A nanobody variant series against a MarR family regulator

The starting design was a 126-residue nanobody lying across helices of a bacterial MarR family DNA-binding transcriptional regulator.

Target sequence: MKTNQNFSEISRAYSDTSMLMHEAIARKAGLSGTDHKYLGLIMKNGEMTAGKIAEVTGLTTGSVTGLIDRLEKKQLVRRKADKNDRRKVLIVPDEKKAMELLQPVFTELQKRTQELIHTFSQKELDAIMSYLLSATEIMKTLTNDLKK

Starting nanobody: QVQLQESGGGLVQPGSSLRLSCAASGMLFEFYFMHWVRQAPGKGPEWVSIIVDDGDLTNYATSVKGRFSISRDNPSKTLYLQMNSLRPEDSAVYYCAREDPWSTDPTIPELALDYRGQGTQVTVSS

Backbone model:
């Protein structure tokens, strides 16, 4: 039987490889890994003010301005006046541009993942899912505890 | 605002067919992998099927393979599930669901879904 030491080694390798992969994906879009992550959050939430972006991302106002400027320079977001308050500026993600740029990489990863998933029975997939959900809860709980 | 609206469910006899539809709005539908998930009373959700963005790859849970067929029409932003040879164990609420494109690691499809609709009831009864 394999030991807990083997699981530790595999888990560490997975985590390290995931981080390196996401940096490589971001570079394909000409983004830092951090800017790529925040673009994903903006895409998920839709058009927002800079203040709302700061709230969603946890960034300072100055950091949000820098992020918006970098994304706008790459045509991944644009500024628009709010039609209900013309003094407010909305940051609008360009869904088409972002998806055209990144989707080929996302599609390739997902197709390879489908090939992997097919090698497992439903019972095996249920066990893997149970593990990932429980591990996620451990990490969330520890993260919350450390903020106190 | 992303909205997904399922339809086409009903009460049918074993061996019957149904075609479910899912109308999508508030998103560029053609860029997203789409799924069907079902949930029977008192059970957890069960993944049913996936179709990739351009439709050239589909996959199914073993419990429905050969009986169900997923398809999409990107111009009309509509997802379909053709269900043939229905069995009592297929009775469930069926949801269409969107895969989060920023889901970043190889993972089980159910863990990558960010939006789903209200569902449509399918009941297969003697």
């Amino acid at each position: 039987m394999k030991t807990n030491q083997n699981f530790s080694e595999i888990s560490r390798a997975y985590s390290d490889t995931s981080m390196l992969m996401h940096e490589a994906i971001a570079r394909k879009a000409g983004l830092s890994g951090t800017d790529h992550k925040y673009l994903g959050l903006i895409m998920k939430n839709g058009e927002m003010t800079a203040g709302k972006i700061a709230e969603v991302t946890g960034l300072t106002t100055g950091s949000v301005t820098g992020l918006i400027d970098r994304l706008e320079k790459k045509q991944l977001v644009r500024r628009k006046a709010d039609k209900n308050d013309r003094r407010k500026v909305l940051i609008v993600p360009d869904e088409k541009k972002a998806m055209e740029l990144l989707q080929p990489v996302f599609t390739e990863l997902q197709k390879r993942t489908q090939e992997l998933i097919h090698t497992f029975s439903q019972k095996e997939l249920d066990a893997i899912m149970s593990y990932l959900l429980s591990a996620t809860e451990i990490m969330k709980t520890l993260t919350n505890d450390l903020k106190k | 605002q992303v909205q997904l609206q399922e339809s086409g469910g009903g009460l049918v006899q074993p061996g019957s067919s149904l075609r479910l539809s899912c109308a999508a709005s508030g998103m560029l539908f053609e860029f997203y992998f789409m799924h069907w998930v079902r949930q029977a009373p008192g059970k957890g959700p069960e993944w049913v099927s996936i179709i990739v963005d351009d439709g050239d790859l589909t996959n199914y849970a073993t419990s429905v393979k050969g009986r169900f067929s997923i398809s999409r029409d990107n111009p009309s932003k509509t997802l379909y599930l053709q269900m043939n040879s229905l069995r009592p164990e297929d009775s469930a609420v069926y949801y269409c669901a969107r895969e989060d494109p920023w889901s970043t690691d190889p993972t089980i499809p159910e863990l990558a879904l960010d939006y789903r609709g209200q569902g449509t009831q399918v009941t297969v009864s003697s």

Numbering runs sequentially along each chain, without an antibody scheme. CDR1 sat against the target from Glu95 to Gln110, and CDR2 continued as far as His118. CDR3 reached around target Phe106, toward Tyr14 and His22, and onto the nonpolar surface near Met129. All structures and binding effects here were computed, and experiments might show otherwise. Each step was made on the best design so far, the template, and compared with it.

1. The substitutions p.Phe31Ala and p.Trp102Glu replaced two aromatics. Phe31 had touched target Met99, Glu100 and Gln103, while Trp102 lay among target His36, Leu39, Gly40, Met43, Met99, Leu102 and Phe106. With both installed, the nanobody was predicted to be a far inferior binder, and the template stood. No reliable pose emerged; lost nonpolar burial was a plausible cause.

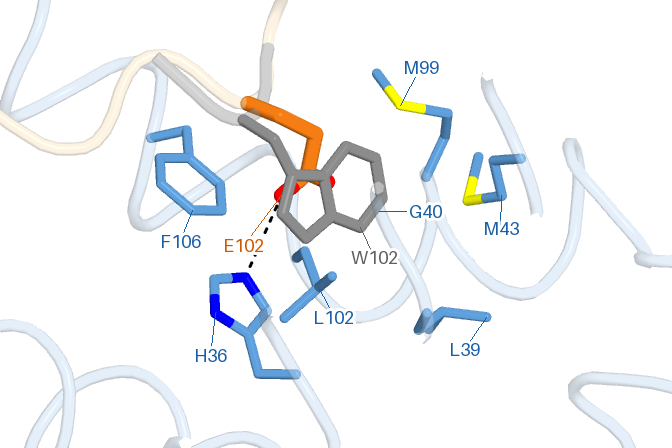
The p.Trp102Glu site near target Leu39, Met43 and Phe106, with the old side chain gray, the new one orange and target residues blue. Only one of the repeated predictions is pictured each time, with dashes for its possible hydrogen bonds; the text counts only contacts that most of the models share.

2. This step combined p.Thr104Ala, p.Ile108Pro and p.Tyr115His in CDR3. Ile108 had rested on target Leu125, Ile128 and Met129; the other two only grazed the target. The variant was predicted to bind more tightly and became the template. Pro108 met target Ile117 and Met129, and binder Thr107 reached target Leu132. Proline may have steadied the loop, but no substitution was isolated.

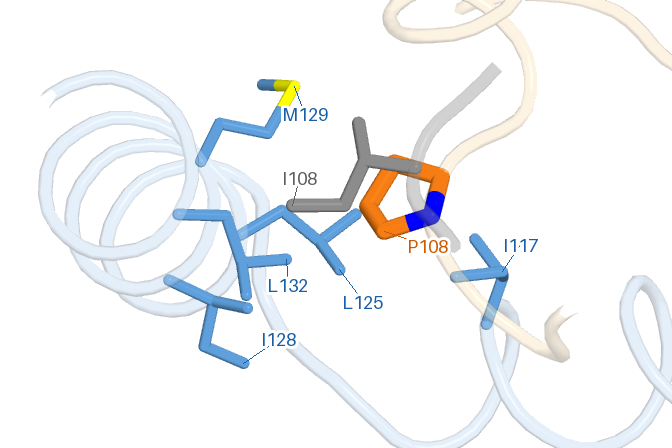
The p.Ile108Pro site with target Ile117, Leu125, Ile128 and Met129.

3. Next came p.Leu28Tyr, where leucine touched target Glu95 and Lys96, and p.Pro108Tyr, where proline touched target Ile117 and Met129. The pair decreased predicted affinity and was dropped. Tyr28 kept leucine's contacts, and Tyr108 hydrogen-bonded to target Gln122, but binder Asp105 lost target Tyr14. The bulkier ring may have displaced CDR3.

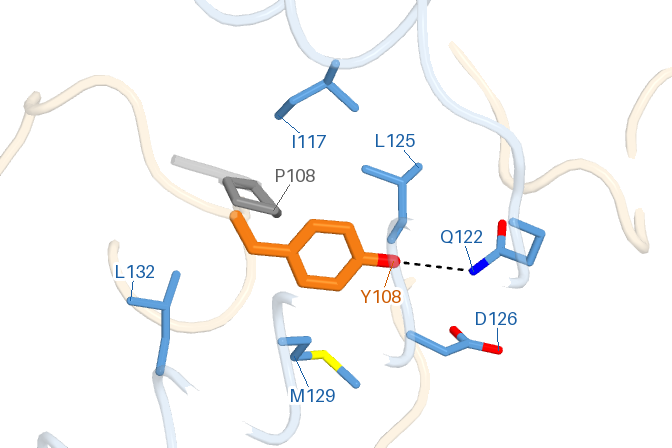
The p.Pro108Tyr site with target Ile117, Gln122, Leu125 and Met129.

4. The substitution p.Ala104Met lengthened a side chain that skimmed target Met21, His22 and Leu109. Once it was made, the modelled grip was about as tight as the template's, and alanine stayed. Met104 hydrogen-bonded to target His22 through the backbone, so the longer side chain apparently added little.

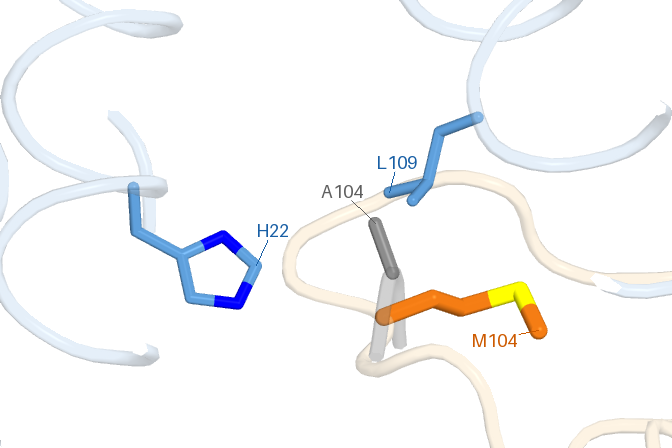
The p.Ala104Met site with target His22 and Leu109.

5. The binder was changed by p.Ser103Tyr, at a CDR3 position without a lasting target contact. Predicted binding was enhanced, and this became the template. Tyr103 lay against target His22, His36 and Lys37. Covering that surface with a ring probably outweighed the loss of binder Trp102's hydrogen bond to target His36 and binder Asn59's packing on target His118.

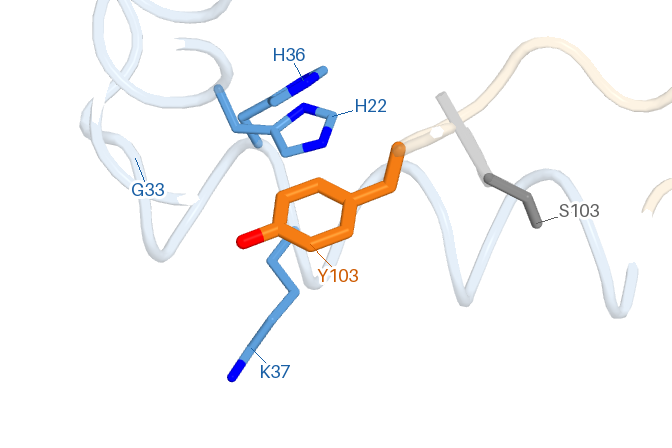
The p.Ser103Tyr site with target His22, Gly33, His36 and Lys37.

6. Under evaluation here were p.Tyr32Arg and p.Asp105Tyr. Tyr32 had contacted target Glu95 and Met99, and Asp105 had hydrogen-bonded to target Tyr14, Ser18 and His22. The result was a far looser binder by prediction and was set aside. Arg32 formed a salt bridge with target Glu95 but left Met99, while Tyr105 leaned on target Ser18 and His22 without hydrogen bonds. Losing that polar network probably hurt, though either substitution could have contributed.

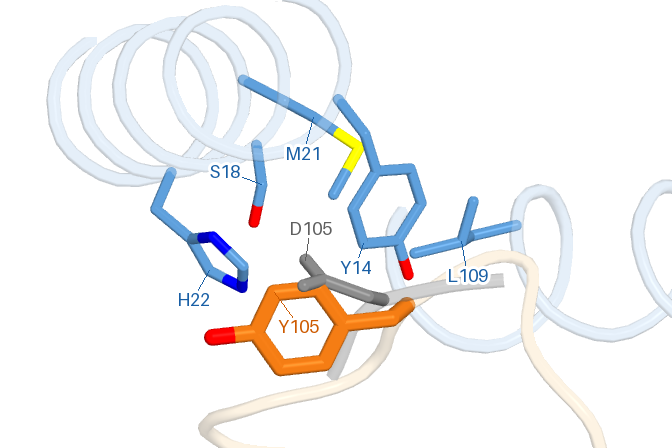
The p.Asp105Tyr site with target Tyr14, Ser18 and His22.

7. This step paired p.Phe33Tyr with p.Asp56Ala. Phe33 had covered target Thr107, Gln110 and Lys111, and Asp56 had formed a salt bridge with that lysine. With both installed, the binder was predicted to be inferior, and neither was kept. Tyr33 hydrogen-bonded to the backbone of target Thr107, but binder positions 33, 52 and 56 all let go of target Lys111, the likely cost.

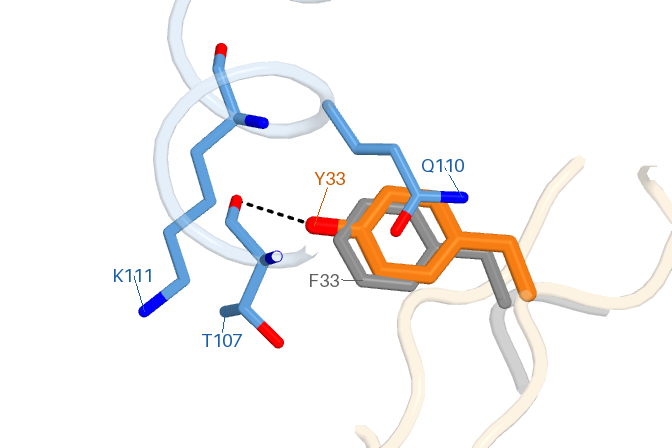
The p.Phe33Tyr site with target Thr107, Gln110 and Lys111.

8. CDR3 received p.Trp102Ser, p.Asp105Ala and p.Pro108Ile. The old residues had engaged, respectively, the target's Phe106 pocket, its polar cluster at Ser18 and its Met129 patch. The variant was predicted to bind far more loosely and was discarded. Ser102 held no stable contact and Ala105 made no hydrogen bonds, although Ile108 still packed well. The first two changes seemed the likelier causes, but could not be separated.

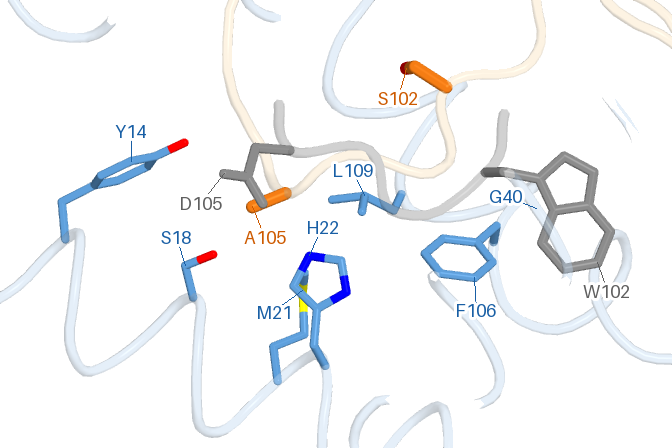
The p.Trp102Ser and p.Asp105Ala sites with target Tyr14, Ser18, His22 and Phe106.

9. In CDR2, p.Ile50Val and p.Val52Ser altered residues resting on target Gln114 and Lys111, respectively. Together they increased computed affinity and were carried forward. Val50 kept its contact, while Ser52 only brushed the lysine. Binder Asp54 gained a salt bridge to that lysine, and binder Glu30 and Asp53 gained contacts with target Gln103 and Thr107, respectively. A polar residue at 52 may have suited these charged surroundings better.

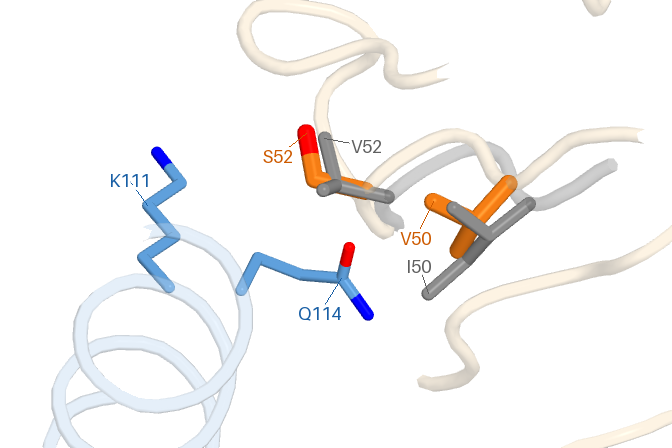
The p.Ile50Val and p.Val52Ser sites with target Lys111 and Gln114.

10. The substitution p.Thr107Asn replaced a binder threonine lying against target Leu132. Once it was made, the expected grip roughly matched the template's, and threonine stayed. Asn107 kept that packing and hydrogen-bonded to target Tyr14, perhaps only repaying the cost of shedding water.

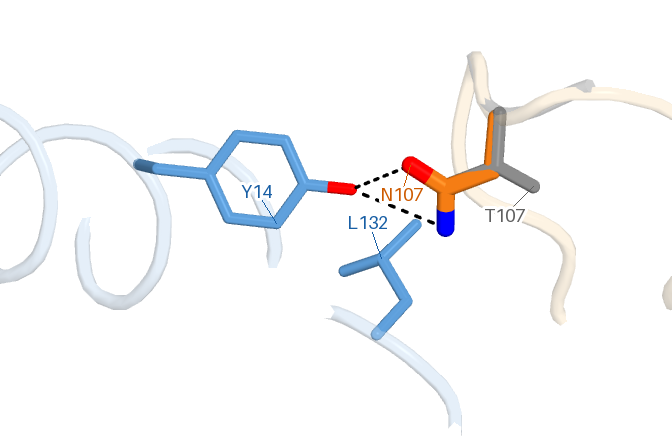
The p.Thr107Asn site with target Tyr14 and Leu132.

11. The binder was changed by p.Ser52Gln, where serine scarcely reached target Lys111. No net effect on binding was predicted, and the template stood. Gln52 packed against the lysine, while binder Phe33 and Asp54 lost it and binder Asp53 lost packing on target Thr107. These changes may have cancelled, suggesting that the Asp54 salt bridge was replaceable.

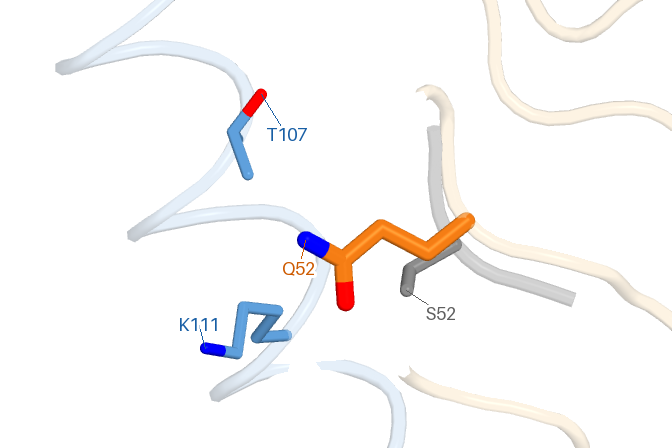
The p.Ser52Gln site with target Thr107 and Lys111.

12. Here p.Val50Ile was evaluated, restoring the starting residue where valine touched target Gln114. The binder was modelled to be about as tight as the template, which was retained. Ile50 made the same contact. This pointed to position 52 as the main source of the gain in step 9.

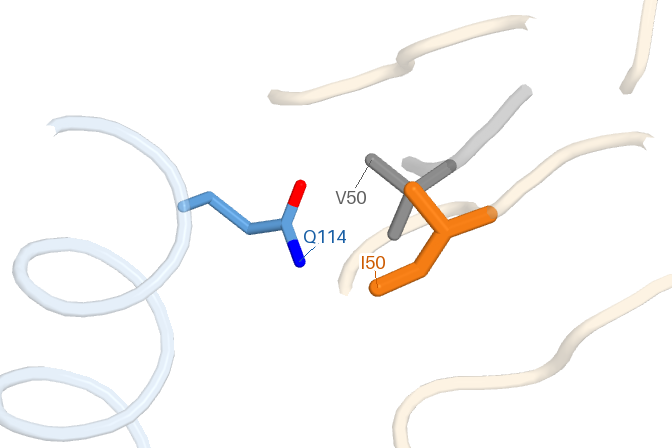
The p.Val50Ile site with target Gln114.

13. This step combined p.Leu28Thr, p.Glu30Asp and p.Leu57Thr. On the target, Leu28 had touched Glu95 and Lys96, Glu30 had bonded to Gln103 through the backbone, and Leu57 had touched Lys111 and Gln114. With all three installed, the binder was predicted to be roughly equivalent, and none was kept. Thr28 hydrogen-bonded to target Glu95, Asp30 preserved the backbone bond, and Thr57 largely withdrew. Gains and losses may have balanced.

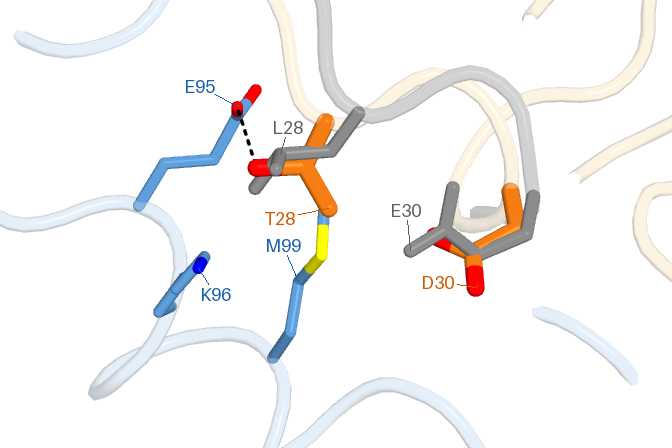
The p.Leu28Thr and p.Glu30Asp sites with target Glu95, Lys96 and Met99.

14. Next were p.Tyr103Ser and p.Ala104Leu. Tyr103 had covered target His22, His36 and Lys37, and Ala104 had made a backbone hydrogen bond to the same His22. The variant was predicted to bind much like the template, which stayed. Ser103 lost nearly all contact, while Leu104 kept the bond and reached target Gln110. Given step 5, leucine may have compensated for the missing ring.

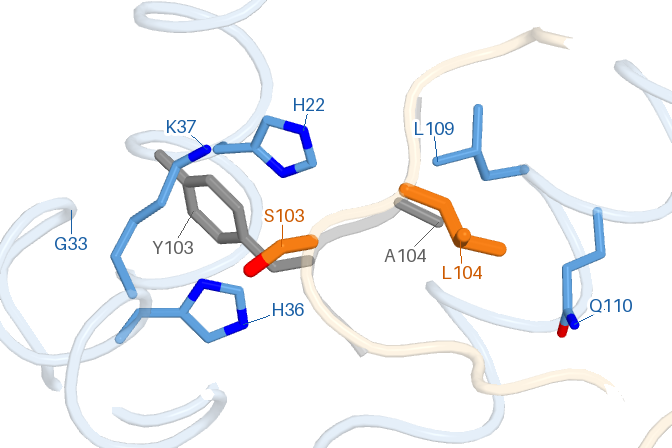
The p.Tyr103Ser and p.Ala104Leu sites with target His22, His36, Lys37 and Gln110.

15. Two prolines were replaced by p.Pro106His and p.Pro109Leu. Pro106 had sat on target Thr113, and Pro109 had grazed target Gln114 and Ile117. The changes decreased predicted affinity and were dropped. Leu109 packed against target Ile117, but His106 made only glancing contacts, and binder Tyr103 lost target His22 and His36. One or both prolines probably helped shape the loop.

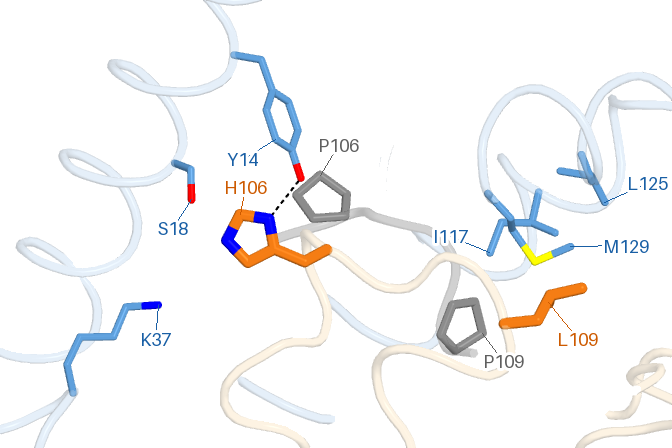
The p.Pro106His and p.Pro109Leu sites, with the old binder laid onto the new pose, near target Tyr14, Ser18, Lys37 and Ile117.

16. This step made p.Phe31Gln, p.Tyr103Trp and p.Asp105Val. Phe31 had touched target Met99 and Gln103, Tyr103 target His22, His36 and Lys37, and Asp105 target Tyr14, Ser18 and His22. Once they were made, the modelled grip was looser, and the template stood. Gln31 kept the same partners and Trp103 covered similar ground, but Val105 merely rested on target Tyr14. The lost hydrogen bonds were the likeliest explanation, though untested alone.

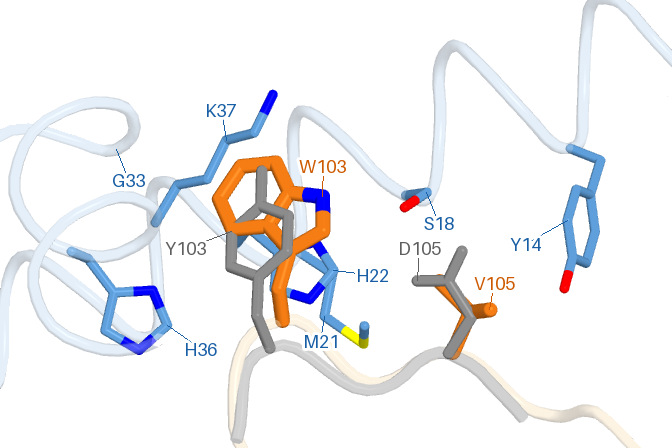
The p.Tyr103Trp and p.Asp105Val sites with target Tyr14, Ser18, His22 and Lys37.

The best design overall came from step 9 and carried p.Ile50Val, p.Val52Ser, p.Ser103Tyr, p.Thr104Ala, p.Ile108Pro and p.Tyr115His. It was predicted to bind far better than the start, with a confidently modelled interface.

Final nanobody: QVQLQESGGGLVQPGSSLRLSCAASGMLFEFYFMHWVRQAPGKGPEWVSVISDDGDLTNYATSVKGRFSISRDNPSKTLYLQMNSLRPEDSAVYYCAREDPWYADPTPPELALDHRGQGTQVTVSS

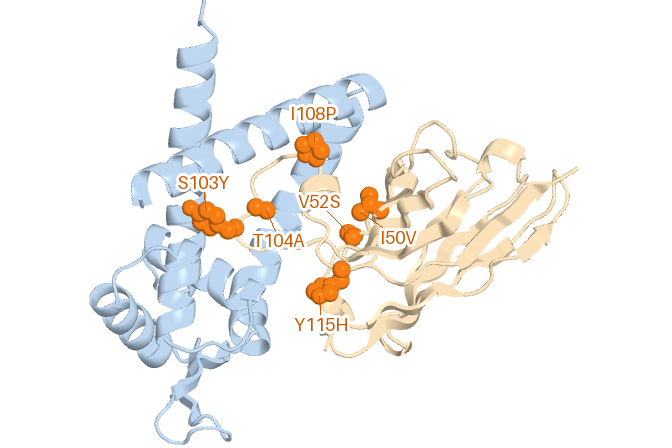
The whole final complex, with the target pale blue, the binder pale orange and side chains that differ from the start as orange spheres.

Against this target, the predictions favored an interface built around CDR3. Binder Trp102 filled the nonpolar pocket at target Leu39, Met43 and Phe106, and binder Asp105 hydrogen-bonded to target Tyr14, Ser18 and His22. Every variant lacking either fared worse, although each carried other substitutions. Binder Tyr103 helped on its own by covering target His22, His36 and Lys37, though serine was tolerated there alongside Leu104. The favored loop also kept prolines at 106, 108 and 109, with Pro108 and Leu111 on the nonpolar surface around target Met129.

Elsewhere, the predictions favored retaining the binder's aromatics at 31 to 33, a polar side chain at 52, and some contact with target Lys111. Binder positions 28, 30, 50, 57, 104 and 107 tolerated alternatives. The changes to avoid were a small or charged residue at 102, a side chain at 105 that could not sustain its hydrogen bonds, and bulky replacements for the loop prolines.